The starting design is a 69-residue minibinder that lays two helices across the strands and loops of its target, a putative exodeoxyribonuclease 8 PDDEXK-like domain-containing protein from Planctomycetota.

Target: MRIDYFSPASGGGIVDLKTCDDLTYFEADARRYGYAHQLAFYRAVLAVARGGELFPVHLIAIEKKPPFRCGVWRFHDDALASAQRENEAAIARLRECQSRDQWPSGYEEARVFDFI

Starting design: MSFSKDIAEYFIKVAVDASPKIRKEGLGVDAFLRALVVVYVDITGDEENAESFLEEMKEAVKEYEKLNQ

Structure prediction before any mutation:
């Protein structure tokens, strides 16, 4: 289940709700699934709509099984700024691929398997 | 204290809108409401009204459920 995010019309910022099986591992899951990049994108879009204001970003995670623990995280501004920069670089790369009609995968050459 | 009141009213609306989805997934609505209070306090710093805000959200969700039975 996902609630995309809540409008910050009254100053509540961005709140995103996720579910998980085990809250103990949720931070690792968040890194793997790119939640910082997703939320940095939403914050950047909202900042454009709101004259540049950067809203706080909270993530709520609820366990799907007993004991149904619930965790709340606030993203550090530096983490979101870094993720935003990475998002912008990815968009610039995408635009370049489109303008050149070239879509390199990074696997165009043989790769060496050199471990024992 | 219109800033904190505006934020509280927004989160009550969120609680009412989200609670059916939370319940449909078999998740704990109470846990979700407690999490919203944590967010409210983190934004506003209003620890004094946190407990009354939680009770207000619980009543709003309960009233919504009565109207939809």
């Amino acid at each position: 289940m996902r609630i995309d995010y809540f409008s910050p019309a009254s100053g509540g910022g961005i709140v995103d709700l996720k579910t998980c099986d085990d809250l103990t591992y949720f931070e690792a899951d968040a890194r793997r699934y790119g939640y910082a990049h997703q939320l940095a994108f939403y914050r950047a879009v909202l900042a454009v709509a709101r004259g540049g204001e950067l809203f706080p970003v909270h993530l709520i995670a609820i366990e799907k099984k007993p004991p149904f623990r619930c965790g709340v995280w606030r993203f550090h501004d530096d983490a979101l700024a870094s993720a935003q920069r990475e998002n912008e670089a990815a968009i610039a790369r995408l635009r370049e691929c489109q303008s050149r009609d070239q879509w390199p995968s990074g696997y165009e050459e043989a790769r060496v398997f050199d471990f024992i | 204290m219109s800033f904190s009141k505006d934020i509280a009213e927004y989160f009550i609306k969120v609680a009412v809108d989200a609670s059916p989805k939370i319940r449909k997934e078999g998740l704990g609505v109470d846990a979700f409401l407690r999490a919203l209070v944590v967010v409210y306090v983190d934004i506003t710093g209003d620890e004094e009204n946190a407990e009354s805000f939680l009770e207000e959200m619980k009543e709003a969700v309960k009233e919504y459920e009565k109207l939809n039975q």

Every structure and binding verdict here is predicted, not measured. Target residues are always identified as such; all others are the binder's.

On helix 1, I7 rests on target G11, Y10 hydrogen-bonds to the backbone of target F6, F11 covers target V15, and I22 meets target M1 and L17. L27, in the following loop, lies against target I62 and K64. Helix 2 sets F32, A35, V38 and V39 on a hydrophobic patch that includes target L17, I60, I62 and V72, while D42 hydrogen-bonds to target H58 and forms a salt bridge with target R74. This is our first working design.

## Step 1

Q: Do E25R and A31H compromise binding?

A: No, predicted binding is about the same. E25 only grazes target M1, whereas arginine lies against target M1 and I3. Histidine at 31 trades target C70 for target F68. The new contacts bring no net benefit, so neither edit is kept.

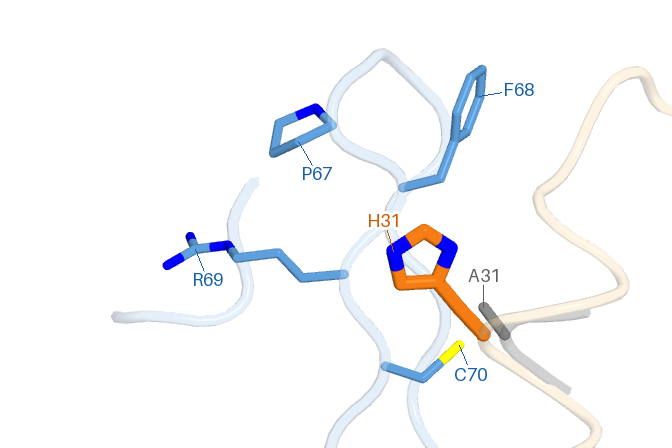
A31H beside target P67, F68 and C70, with the old side chain gray, the new one orange and target residues blue. Only one of the repeated predictions is pictured each time, with dashes for its possible hydrogen bonds; the text follows the consensus of the predictions, so the two can differ.

## Step 2

Q: Is the variant with E25F and L27V worse at binding than the working design?

A: No, they are predicted to be comparable. Phenylalanine at 25 reaches target M1, T19 and K64. The shorter valine at 27 keeps target I62 but exchanges target K64 for F68. Again, more contact at 25 brings no overall gain, and we keep the starting design.

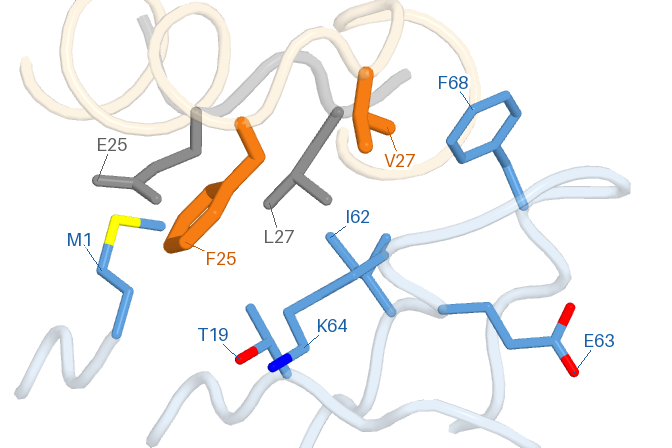
E25F and L27V among target M1, T19, I62, K64 and F68.

## Step 3

Q: Do D6E and Y10F tend to improve or spoil binding?

A: They tend to improve it, the prediction says. Position 10 loses its hydrogen bond, but phenylalanine keeps target F6 and S7 and adds target Y5, G12 and V15. Without the hydroxyl, the ring probably settles better into this partly hydrophobic site. E6 merely brushes target A9 and S10, though its share cannot be separated out. Both edits enter the working design.

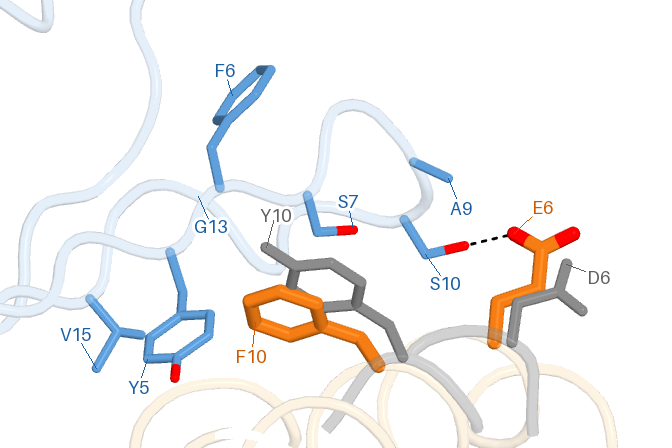
D6E and Y10F near target Y5, F6, S7, A9, S10 and V15.

## Step 4

Q: How would you characterise the outcome of P20G and A31Q?

A: Improved binding, as modelled. Glutamine retains alanine's contact with target C70, adds target F68 and hydrogen-bonds to the backbone of target P67. An amide plausibly suits this loop edge. Position 20 has no lasting target contact either way, but losing proline could relax helix 1. We carry both forward.

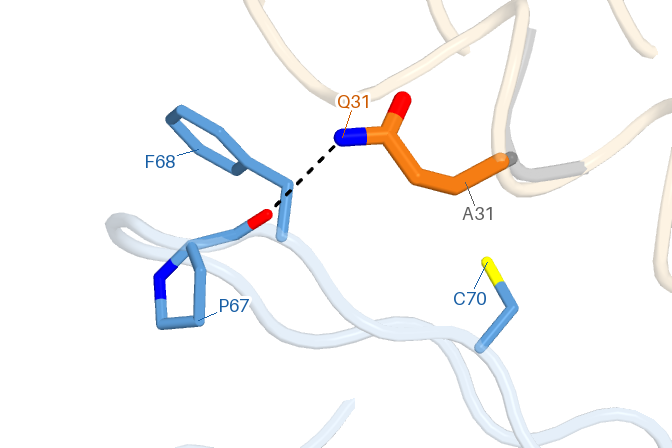
A31Q beside target P67, F68 and C70.

## Step 5

Q: Should G28F and Q31W be avoided?

A: Yes, predicted binding drops. Phenylalanine at 28 leans on target F68, but tryptophan at 31 keeps only target C70 and gives up the backbone hydrogen bond. L27 also leaves target I62. Bulk seems a poor replacement for that polar link, and we discard the pair.

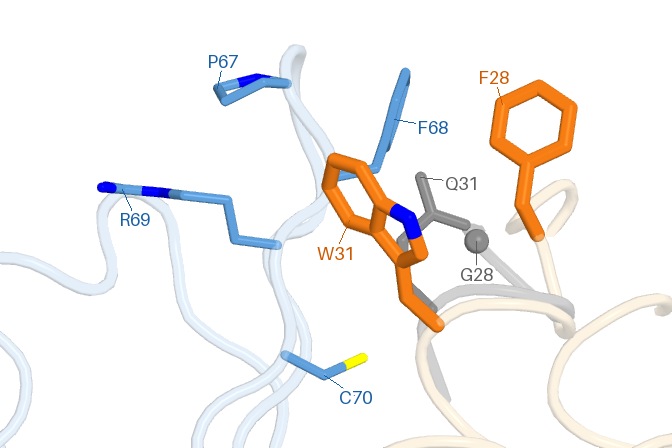
G28F and Q31W near target P67, F68 and C70.

## Step 6

Q: Is binding lower or higher after D17N and M57L?

A: Lower, by prediction. D17 hydrogen-bonds to target Y5, while asparagine touches that residue without the bond, perhaps because a neutral amide is a weaker acceptor than a carboxylate. Position 57, on helix 3, has no stable target contact, although an indirect effect is possible. Neither edit stays.

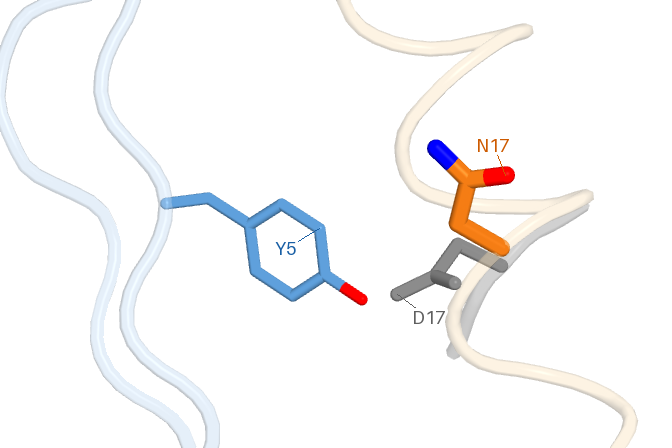
D17N beside target Y5.

## Step 7

Q: Can you tell me if F3E and I7L compromise binding?

A: They don't; they are predicted to strengthen it. F3 hardly reaches target S10, but E3 nestles against it and forms a hydrogen bond through its own backbone. Leucine shifts position 7 from target G11 to S10, and E6 now rests on target A9. Together, the edits appear to seat the start of helix 1 on this loop. Both join the working design.

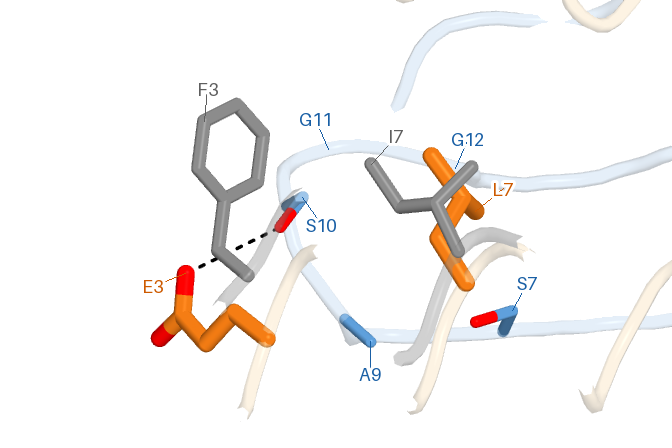
F3E and I7L along target A9, S10 and G11.

## Step 8

Q: Does the variant with E6D and D17W bind worse than the working design?

A: Yes, far worse in the model. Tryptophan spreads over target Y5, V15 and L17 but lacks the hydrogen bond, and the shorter D6 lets go of target A9. The binder shifts, with E3 and L7 leaving target S10. Making room for the large ring may displace the helix. We keep neither edit.

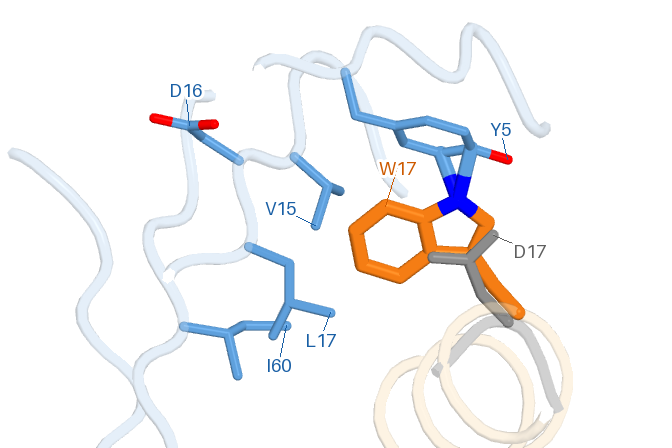
D17W near target Y5, V15 and L17, with the earlier binder superimposed on the variant.

## Step 9

Q: Would you expect V14L and V39L to improve or spoil binding?

A: They seem to do neither in the prediction. Position 14 stays on target Y5. Leucine at 39 retains target H58 and V72 while swapping target I60 for V15. Both sites apparently tolerate a slightly larger aliphatic side chain, but the working design keeps its valines.

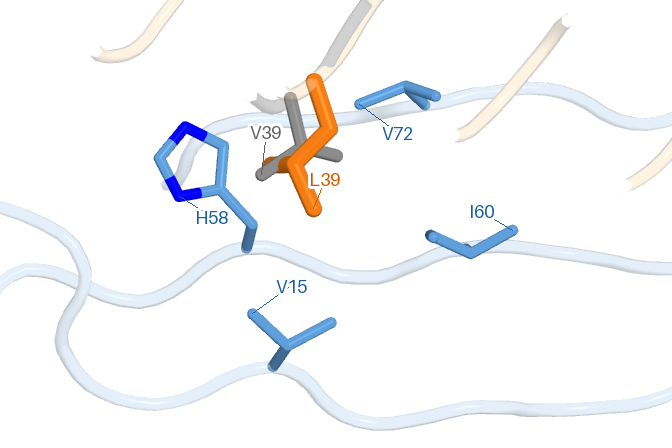
V39L among target V15, H58, I60 and V72.

## Step 10

Q: What is the binding outcome of E6Q and F32H?

A: Severely impaired binding is predicted. F32 covers target L17 and I60, whereas histidine meets only target I62; a smaller, polar ring is probably ill suited to this greasy patch. Q6 also loosens from target A9, and E3 loses its bond to target S10. The pair is dropped.

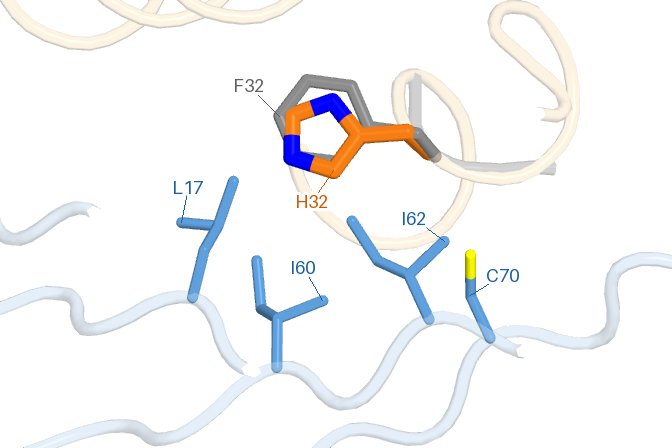
F32H among target L17, I60, I62 and C70.

## Step 11

Q: Should we avoid L7M and F10Y?

A: Yes, computed binding falls sharply. Methionine touches target S10 and G12, but tyrosine holds only target S7, losing target Y5, F6 and V15. E3 and E6 also come off the target loop. As in step 3, the hydroxyl seems to hinder the ring's fit. L7 and F10 stay.

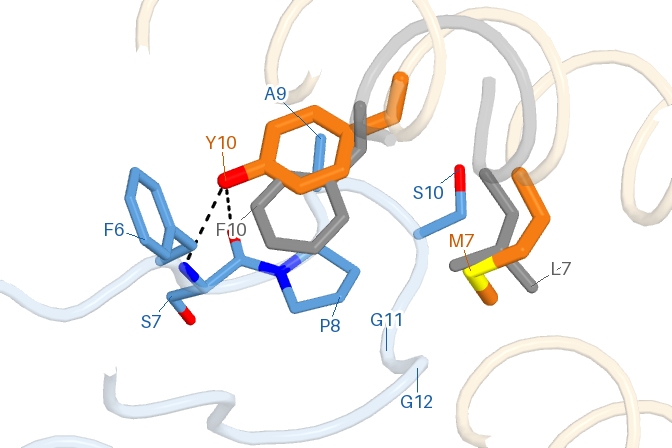
L7M and F10Y along target F6, S7, S10 and G12.

## Step 12

Q: Do D17F and V39H leave binding lower or higher?

A: Much lower, as predicted. The variant cannot be placed reliably on the target, so there are no new contacts to explain the result. We can only suspect the loss of D17's bond to target Y5, or a polar ring where valine met target H58, I60 and V72. Neither edit is adopted.

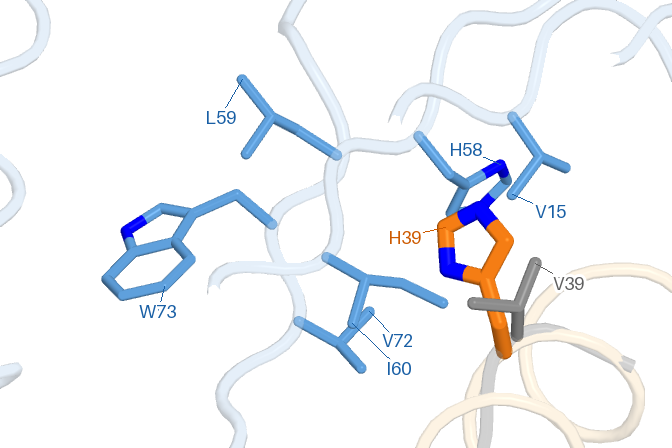
V39H near target H58, I60 and V72, with the variant superimposed on the earlier design.

## Step 13

Q: Is binding compromised by L7V and F10Q?

A: Yes, it is predicted to weaken. Valine scarcely reaches target S10, and glutamine keeps only target F6 among the ring's partners. The hydrogen bonds from E3 and D17 vanish too, suggesting that positions 7 and 10 help align the whole helix. The working design stands.

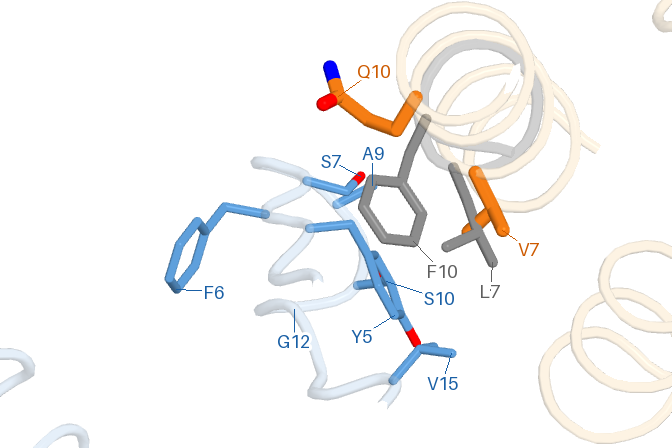
L7V and F10Q near target Y5, F6, S10 and V15.

## Step 14

Q: Is the variant with L27A and A35H a worse binder than the working design?

A: Yes, it is modelled as worse. Alanine at 27 keeps target I62 and K64 but loses target F68. Histidine at 35 leaves target I60 for C70 and V72, hydrogen-bonding to the backbone of target C70. The new bond apparently cannot repay the lost hydrophobic contact, and both edits are set aside.

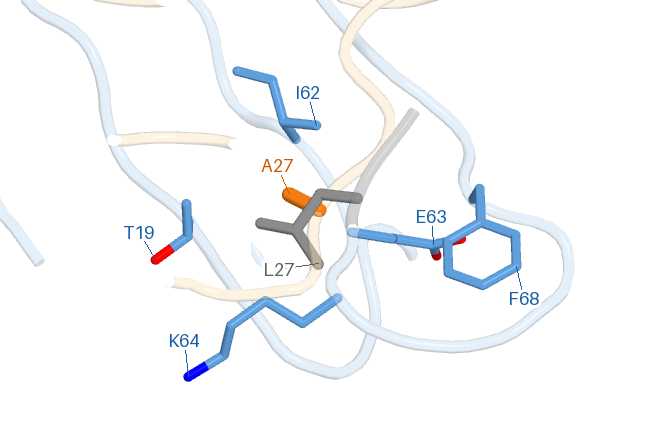
L27A beside target I62, K64 and F68.

## Step 15

Q: Are E6V and D17Y likely to improve or spoil binding?

A: They are expected to spoil it badly. Tyrosine at 17 abandons target Y5 for M1, and valine at 6 leaves target A9 and just skims target P8. E3 and L7 slip off target S10. As in step 8, a large ring at 17 may misalign helix 1, though position 6 changes in both cases. We retain E6 and D17.

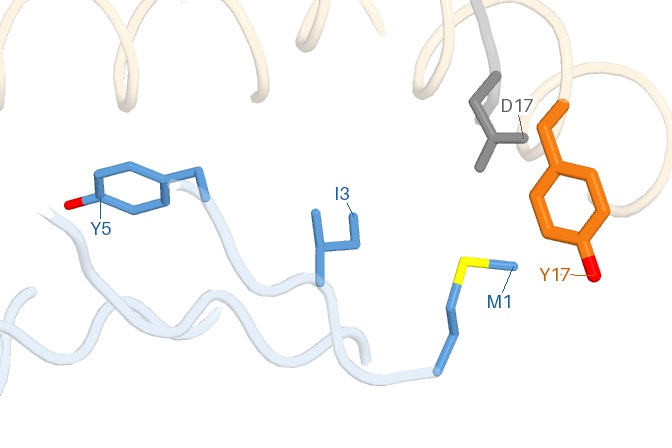
D17Y near target M1, I3 and Y5.

## Step 16

Q: How would you describe binding after F11L and F32W?

A: Greatly impaired, in the prediction. Leucine at 11 no longer reaches target V15. Tryptophan keeps target L17 and I60 and adds target I62, yet E3 detaches from target S10. A gap at 11, crowding at 32, or both could be responsible. Neither edit goes forward.

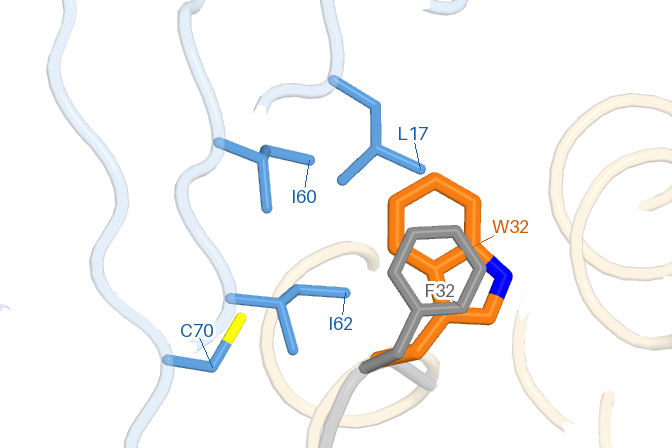
F32W among target L17, I60 and I62.

## Step 17

Q: Are Q31N and V38I edits to avoid?

A: Not necessarily; the pair is predicted to be neutral. Asparagine stays on target C70 and bonds to the backbone of target F68 instead of P67, so either amide seems to serve. Isoleucine, like valine, sits on target V72. The working design is unchanged.

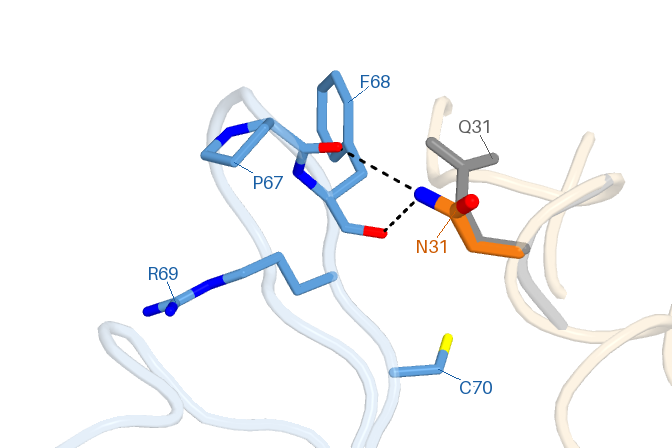
Q31N beside target P67, F68 and C70.

## Step 18

Q: Is binding lower or higher with G28N and F32Y?

A: Far lower, as computed. Asparagine settles on target F68, while tyrosine keeps target L17 but trades target I60 for I62. F10 loses target V15, and D17 its bond to target Y5. A hydroxyl on the hydrophobic patch may upset the wider fit. We leave both edits out.

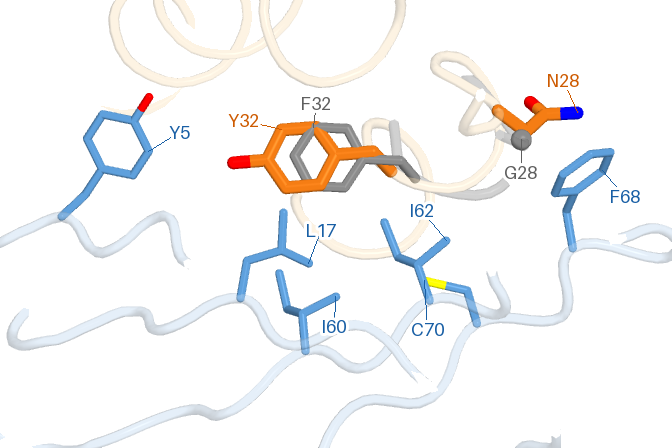
G28N and F32Y near target L17, I60, I62 and F68.

## What the target wants

The best design is the one from step 7, carrying F3E, D6E, I7L, Y10F, P20G and A31Q. It is predicted to bind far better than the start, with a confidently modelled interface.

Final design: MSESKELAEFFIKVAVDASGKIRKEGLGVDQFLRALVVVYVDITGDEENAESFLEEMKEAVKEYEKLNQ

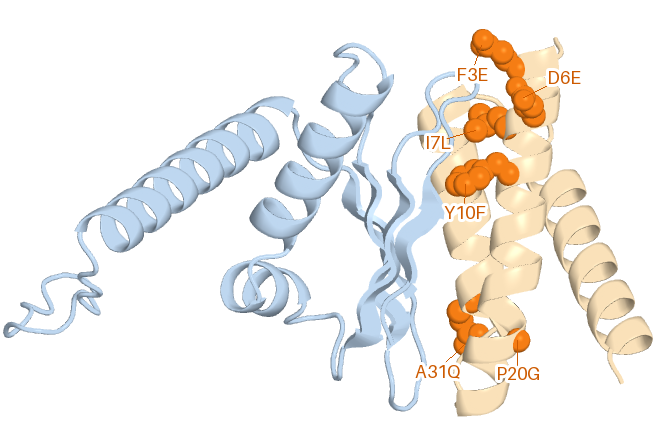
The final complex, with the target pale blue, the binder pale orange and side chains that differ from the start as orange spheres.

Because the edits come in pairs, lessons about single positions are inferences. On helix 1, the predictions favor E3, E6 and L7 along target A9 and S10, phenylalanines at 10 and 11 around target V15, and aspartate at 17 bonding to target Y5.

Further along, they favor leucine at 27, an amide at 31 that reaches the target's loop backbone, and phenylalanine at 32 on target L17 and I60. Alanine suits 35, and aliphatic side chains suit 38 and 39, with some latitude in size. D42 keeps its polar links to target H58 and R74, though no edit tests it.

The predictions disfavor polar groups at 10 or 32, large rings at 17, and trimming the hydrophobic side chains at 7, 11 or 27. Extra bulk is no sure gain: a side chain that touches more of the target can still belong to a design predicted to bind worse, particularly when helix 1 loses its seat.